# Tuning a minibinder against a ParB family protein

The target is a ParB/RepB/Spo0J family partition protein from Rhodobacterales.

Target sequence: MTSMQADFTPTPEVIALDDLTLSALNPRQTHDEASIALLAESLVTCGLMQNLGGYRDAEGRVAIVFGGRRLAALRIAVQQRPDLAQVPVALAPDEDTARLWAQSENIAREALAPVDEIRAYGRMRDAGATVPQIAQAFGSTEAHVYRRLKLADLPGFVLDALAAQKITLGVAACFTVANDLDLAQEAMNRITGQRYACSEHEVRRWLQPEAVGPSDRRVRFVGE

Starting binder: MSEEQRKIRAAFIETMEEAREREKKRRKKKGSSSGSASDFLASLSKEELEALAFFLFQMRSSQ

Predicted complex (target, then binder):
Amino acid sequence: MTSMQADFTPTPEVIALDDLTLSALNPRQTHDEASIALLAESLVTCGLMQNLGGYRDAEGRVAIVFGGRRLAALRIAVQQRPDLAQVPVALAPDEDTARLWAQSENIAREALAPVDEIRAYGRMRDAGATVPQIAQAFGSTEAHVYRRLKLADLPGFVLDALAAQKITLGVAACFTVANDLDLAQEAMNRITGQRYACSEHEVRRWLQPEAVGPSDRRVRFVGE
Amino acid sequence: MSEEQRKIRAAFIETMEEAREREKKRRKKKGSSSGSASDFLASLSKEELEALAFFLFQMRSSQ
């Protein structure tokens, strides 16, 4: 690899979906059917936002080394959107690059703690990446990326507490309801100052004003 | 090459470097338990990470 070039733009080849297989270099071959179906819906709506990664053998056949979930989802999506049968594939120039791409698949799901995912997705969104681009790059679902992005806008002291393992992801998520940074800080001080775990219900109550009418007493006697 | 793509790749690289540093500290405290993805991330050179970011975030827009 030469000295740093931030602008490497390989020309993809367009290859028929029926001519693609998953490479043996890819160490992961598990697919959750429900997540693949959701990914297929995204492909129908948004198209393939990034090239798959492939490697051409000596016989000229191309096997996918990166994007195995997208390959599976394309086989579904093509039934609703036939133009997806022409697949753009970036070809790795050598076997070492092919292995690098294959090994990098699913980094987010396996290498990143939740706080690292949240920060990564937030920074990439702020830099201009779309949810589909983030999901495709990290081998995640758009729904998962969306949920993480809601947490990316949490105050820094909340994300720092999550990173320091002082609160759980569920507790951190409660802070999305906060309108007032002073209340949020006070709630955090309570959570970290107590010697017992706080329920998420208690945390949300602390973060929301108690201004709603006091007559809202659930009428539990209406049956069932 | 758009400036947006450069920013996205830089954001990815910065985040992966921070994740590597956090994992490194965690291993020192608790003694390491190998995770293959964590080991892979730790093994990447800076040049490999940058090449990977370039690959991952190429866009198929009006270029």

All structures and outcomes here are computed, and none has been checked by experiment.

## Candidate 1

Q: Gln58, in the binder's third helix, only grazes the target's Asn51. Is Gln58→Ala expected to strengthen, weaken or preserve binding?

A: Weaken it, by this estimate. No reliable pose emerges, which so faint a contact does not explain. The starting design remains the current lead.

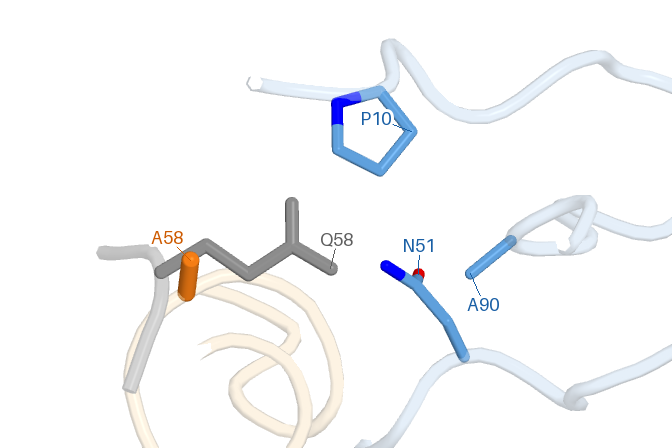
Gln58→Ala near the target's Pro10, Asn51 and Ala90, with the old side chain gray, the new one orange and target residues blue. Dashes in these pictures mark polar contacts in a single prediction; the text counts only contacts that most of the models share.

## Candidate 2

Q: Phe54, also in the third helix, rests against the target's Ala6, Phe8 and Thr9. Would Phe54→Ala strengthen the predicted grip?

A: Yes, and this becomes the current lead. Alanine makes no lasting contact, but the pose shifts, and the binder's Phe12 reaches the target's Ala137 while Glu14 forms a salt bridge with Arg123. Removing the bulky ring may let the binder settle better.

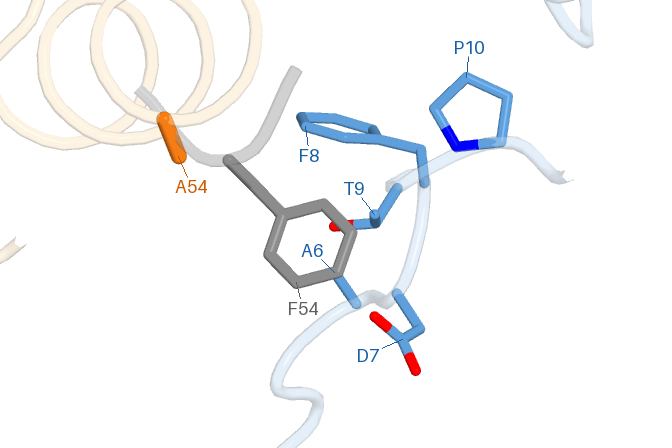
Phe54→Ala beside the target's Ala6, Phe8 and Thr9.

## Candidate 3

Q: The binder's Ser61 ends the third helix without a stable contact, and Ser62 hydrogen-bonds to the target's Gln136. True or false: Ser61→Met with Ser62→Gly binds less tightly in the model?

A: False; predicted binding is tighter, and both changes are kept. Gly62 gives up the hydrogen bond, while Met61 lies against the target's Gln133, Gln136 and Ala137. Methionine's long nonpolar chain plausibly helps, though this pair cannot separate the contributions.

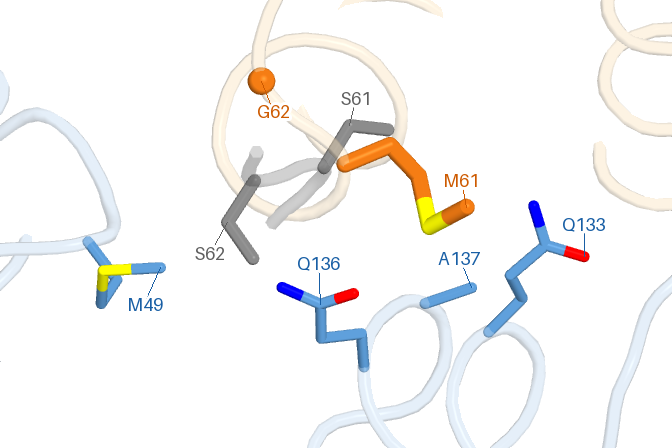
Ser61→Met and Ser62→Gly near the target's Gln133, Gln136 and Ala137.

## Candidate 4

Q: The binder's Ala51, in the third helix, has no regular partner on the target. Does Ala51→Glu improve predicted binding over the current lead?

A: No, it is on a par, so alanine stays. Glutamate merely brushes the target's Gln5, suggesting a peripheral position that tolerates charge.

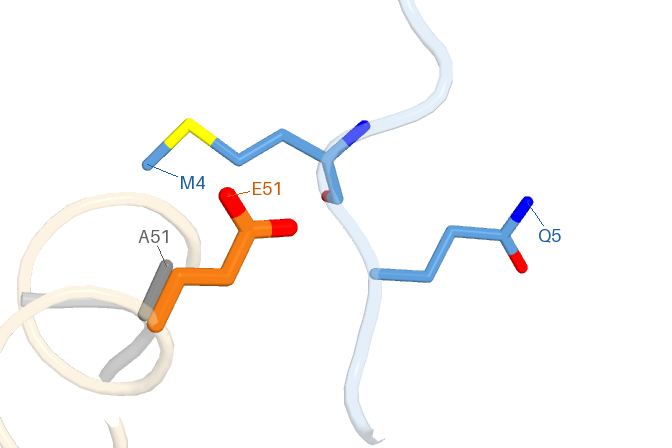
Ala51→Glu near the target's Met4 and Gln5.

## Candidate 5

Q: The binder's Arg9, in the first helix, skims the target's Met4, while Phe40, in the second, sits on Leu100, Gln103 and Ile107. Should Arg9→Val with Phe40→Ser strengthen, weaken or preserve binding?

A: Weaken it greatly, by this estimate, leaving no dependable pose. Both changes are dropped. Small, polar serine probably cannot cover that largely hydrophobic patch, but losing Arg9 could matter too.

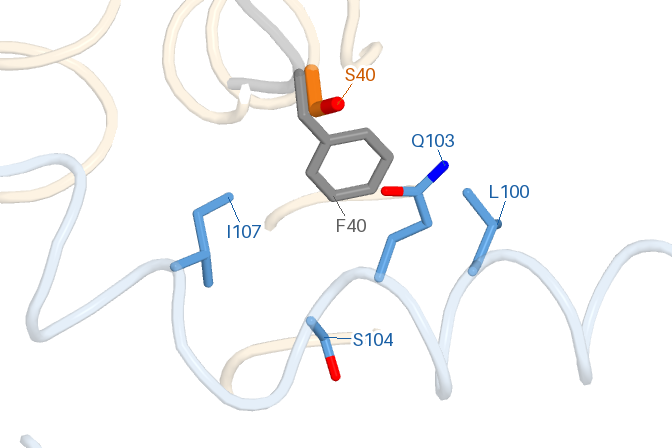
Phe40→Ser overlaid on the earlier design's pose, with the target's Leu100, Gln103 and Ile107.

## Candidate 6

Q: Ala37, in the binder's second helix, touches the target's Glu110 and Ala111. Would Ala37→Tyr tighten the modelled grip?

A: No, predicted binding stays roughly where it was, and the lead is unchanged. Tyrosine spreads over the target's Ile107, Glu110 and Leu112, but the binder's Leu41 loses Ile107 and Arg60 loses its hydrogen bond to Glu105's backbone. Gains and losses seem to cancel.

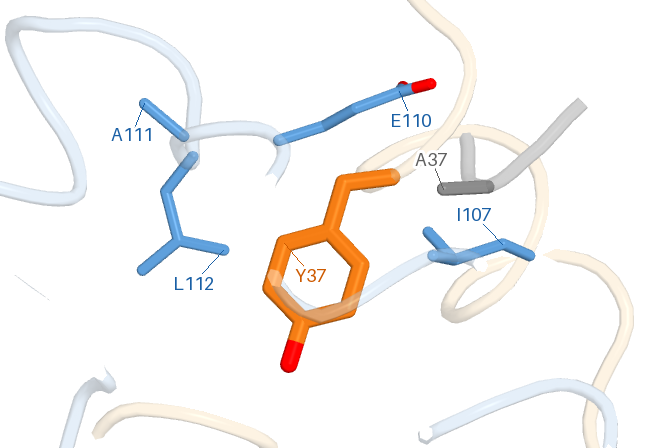
Ala37→Tyr among the target's Ile107, Glu110, Ala111 and Leu112.

## Candidate 7

Q: The binder's Ala54 holds no steady contact. True or false: Ala54→Glu binds less tightly than the current lead in the model?

A: True, predicted binding is weaker, so alanine stays. Glutamate just reaches the target's Thr9 and finds no charged partner. As with phenylalanine, extra bulk here may hinder the fit.

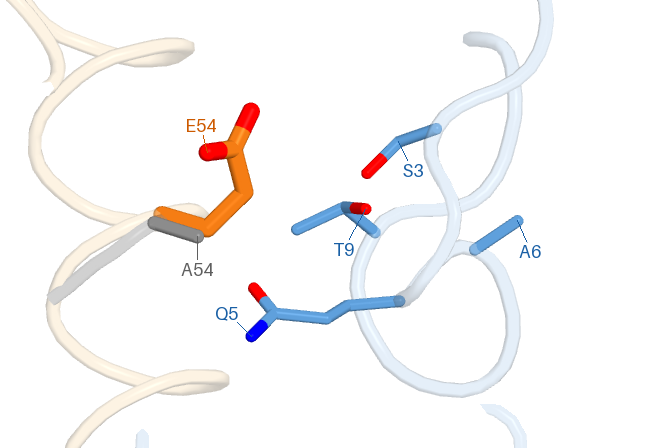
Ala54→Glu near the target's Gln5, Ala6 and Thr9.

## Candidate 8

Q: Leu56, in the binder's third helix, nestles against the target's Phe66 and Ser104. Does Leu56→Phe improve computed binding?

A: No, it declines sharply, and leucine stays. The model cannot place the variant with confidence. Both residues are hydrophobic, so shape is the likely problem: a rigid ring may not fit where leucine does.

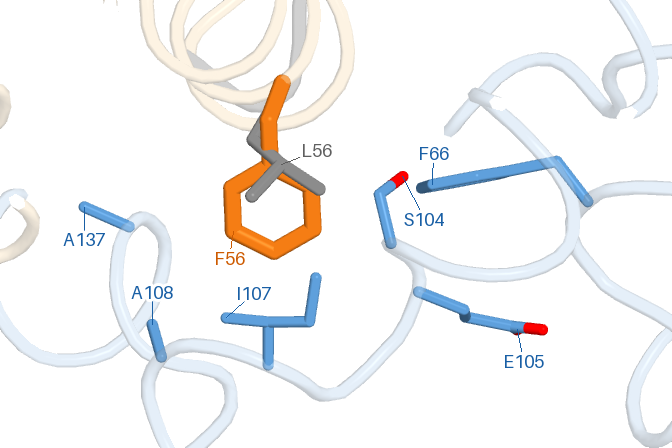
Leu56→Phe near the target's Phe66, Ser104 and Ile107.

## Candidate 9

Q: The binder's Arg9 makes only glancing contact with the target's Met4. Is Arg9→Phe expected to strengthen, weaken or preserve binding?

A: Weaken it greatly, by this estimate, so arginine stays. Phenylalanine finds no lasting partner, and the contacts do not account for so large a drop. Since this position is sensitive by itself, candidate 5's result cannot be pinned on Phe40→Ser alone.

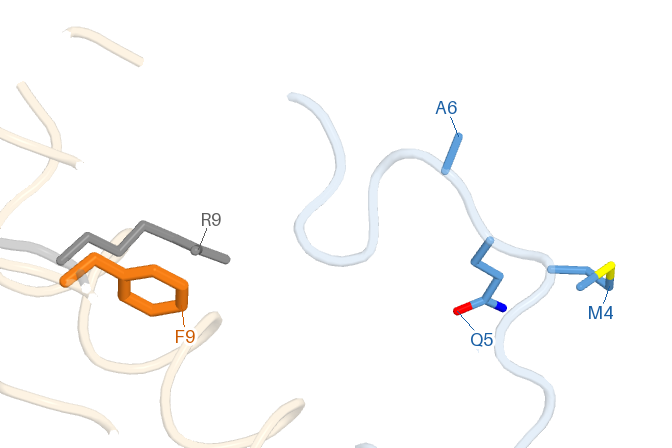
Arg9→Phe near the target's Met4, Gln5 and Ala6.

## Candidate 10

Q: Ile8, in the binder's first helix, lies against the target's Met124, Ala127, Gly128 and Ala129. Would Ile8→Gln strengthen the predicted grip?

A: No, it weakens it badly, and no trustworthy pose remains. Isoleucine stays. This surface, where a target helix turns into a loop, has nonpolar side chains that probably suit a polar amide poorly.

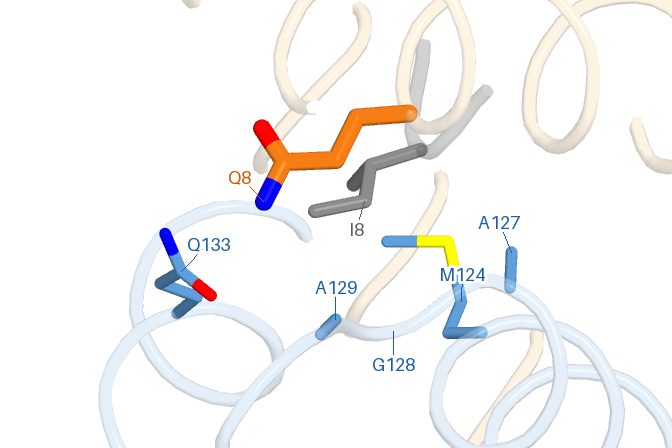
Ile8→Gln overlaid on the earlier design's pose, with the target's Met124, Ala127, Gly128 and Ala129.

## Candidate 11

Q: The binder's Arg26, in the first helix, grazes the target's Gln165, and Ala37 meets Glu110 and Ala111. True or false: Arg26→Ala with Ala37→Glu binds less tightly in the model?

A: True, predicted binding falls, and neither change is kept. Ala26 makes no stable contact, and Glu37 puts a negative charge beside the target's Glu110. Repulsion would explain why this fares worse than neutral tyrosine, although Arg26→Ala may contribute.

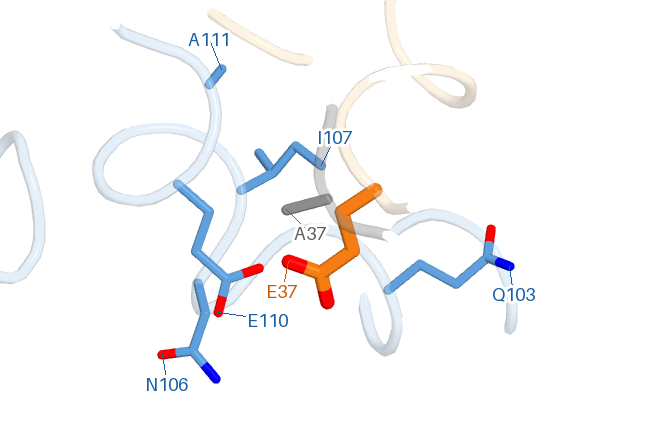
Ala37→Glu near the target's Ile107, Glu110 and Ala111.

## Candidate 12

Q: The binder's Ala54 still has no regular target partner. Does Ala54→Leu improve predicted binding over the current lead?

A: No, it declines, so alanine stays. Leucine only brushes the target's Gln5. Aromatic, acidic and branched nonpolar residues have all trailed alanine here, suggesting that small size is what matters.

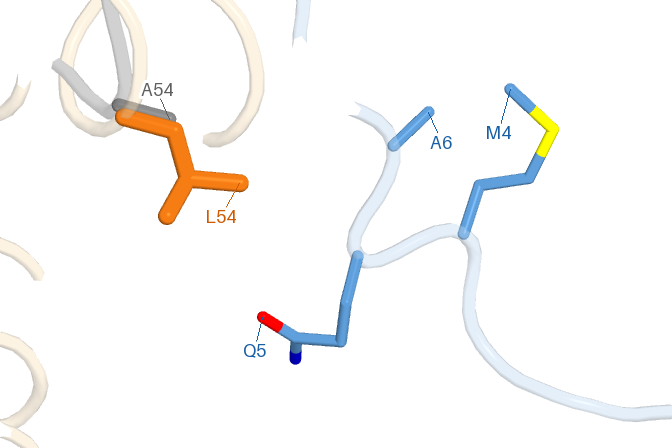
Ala54→Leu near the target's Met4, Gln5 and Ala6.

## Candidate 13

Q: The binder's Met61 rests on the target's Gln133, Gln136 and Ala137. Should Met61→Gln strengthen, weaken or preserve binding?

A: Weaken it, by this estimate, so methionine stays. Glutamine hydrogen-bonds to the backbone of the target's Gln133 but loses the broader packing. The side chains are similar in length, so nonpolar coverage seems worth more here than that bond.

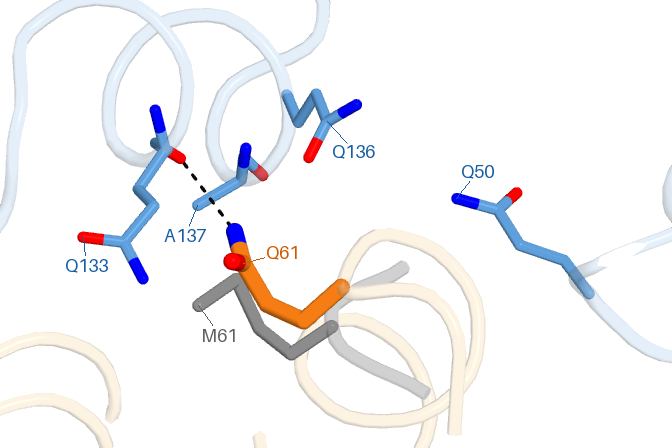
Met61→Gln beside the target's Gln133, Gln136 and Ala137.

## Candidate 14

Q: Thr15, midway along the binder's first helix, presses on the target's Ala120 and Arg123. Would Thr15→Gly strengthen the modelled grip?

A: Yes, predicted binding is far stronger, making this the current lead. Glycine hardly touches those residues, but the binder's Met16 now reaches the target's Leu112 and Phe138, and Glu14 packs against Arg123, although Ile8 loses Met124. Glycine usually destabilizes helices, yet here removing the side chain may let its neighbors fit more closely.

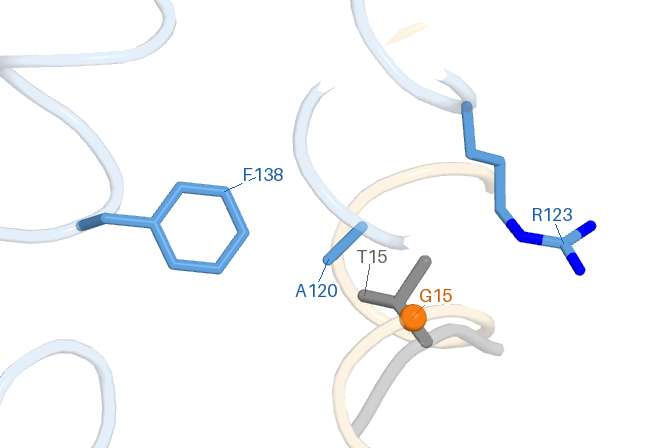
Thr15→Gly facing the target's Ala120, Arg123 and Phe138.

## Candidate 15

Q: The binder's Ile8 now touches the target's Gly128 and Ala129, while Met61 covers Gln133, Gln136 and Ala137. True or false: Ile8→Met with Met61→Phe binds less tightly in the model?

A: True, predicted binding is weaker, and both changes are dropped. Met8 contacts the target's Ala127 and Ala129, while Phe61 retains only Gln133. Hydrophobicity alone appears insufficient, though either change could be responsible.

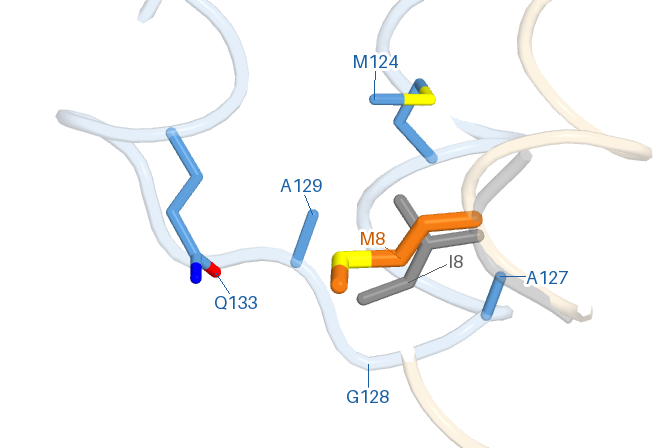
Ile8→Met near the target's Ala127, Gly128 and Ala129.

## What this target wants

The best design is candidate 14, which carries Thr15→Gly, Phe54→Ala, Ser61→Met and Ser62→Gly. It has a confidently modelled interface and is predicted to bind far better than the starting design.

Final binder: MSEEQRKIRAAFIEGMEEAREREKKRRKKKGSSSGSASDFLASLSKEELEALAAFLFQMRMGQ

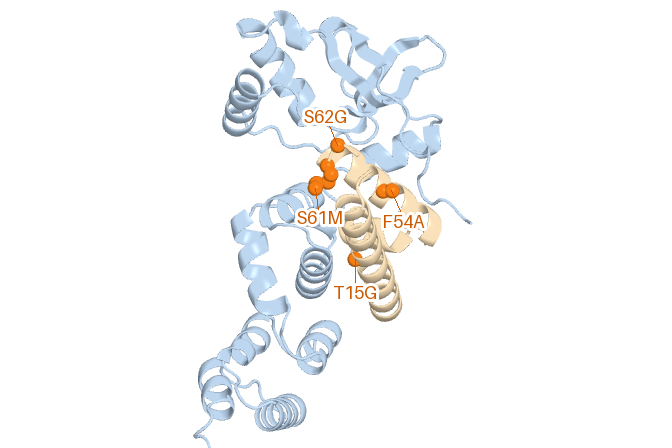
The whole final complex, with the target pale blue, the binder pale orange and side chains that differ from the start as orange spheres.

The predictions favor well-fitted nonpolar side chains on the binder: Ile8 against the target's Gly128 and Ala129, Leu56 against Phe66 and Ser104, and flexible Met61 across Gln133, Gln136 and Ala137. The binder's Phe12, Met16, Phe40, Leu52, Phe55 and Met59 add further packing, though none was changed alone.

Charges pair up in the model too, with the binder's Glu14 and Glu18 meeting the target's Arg123, and its Arg22 meeting Asp116. The predictions also favor keeping the binder's Arg9 and Gln58 despite their modest contacts.

Elsewhere they favor small residues, with glycine at binder position 15 and alanine at 54. They argue against glutamine at 8 or 61, phenylalanine at 9 or 56, added bulk at 54 and, less certainly, a negative charge at 37 beside the target's Glu110.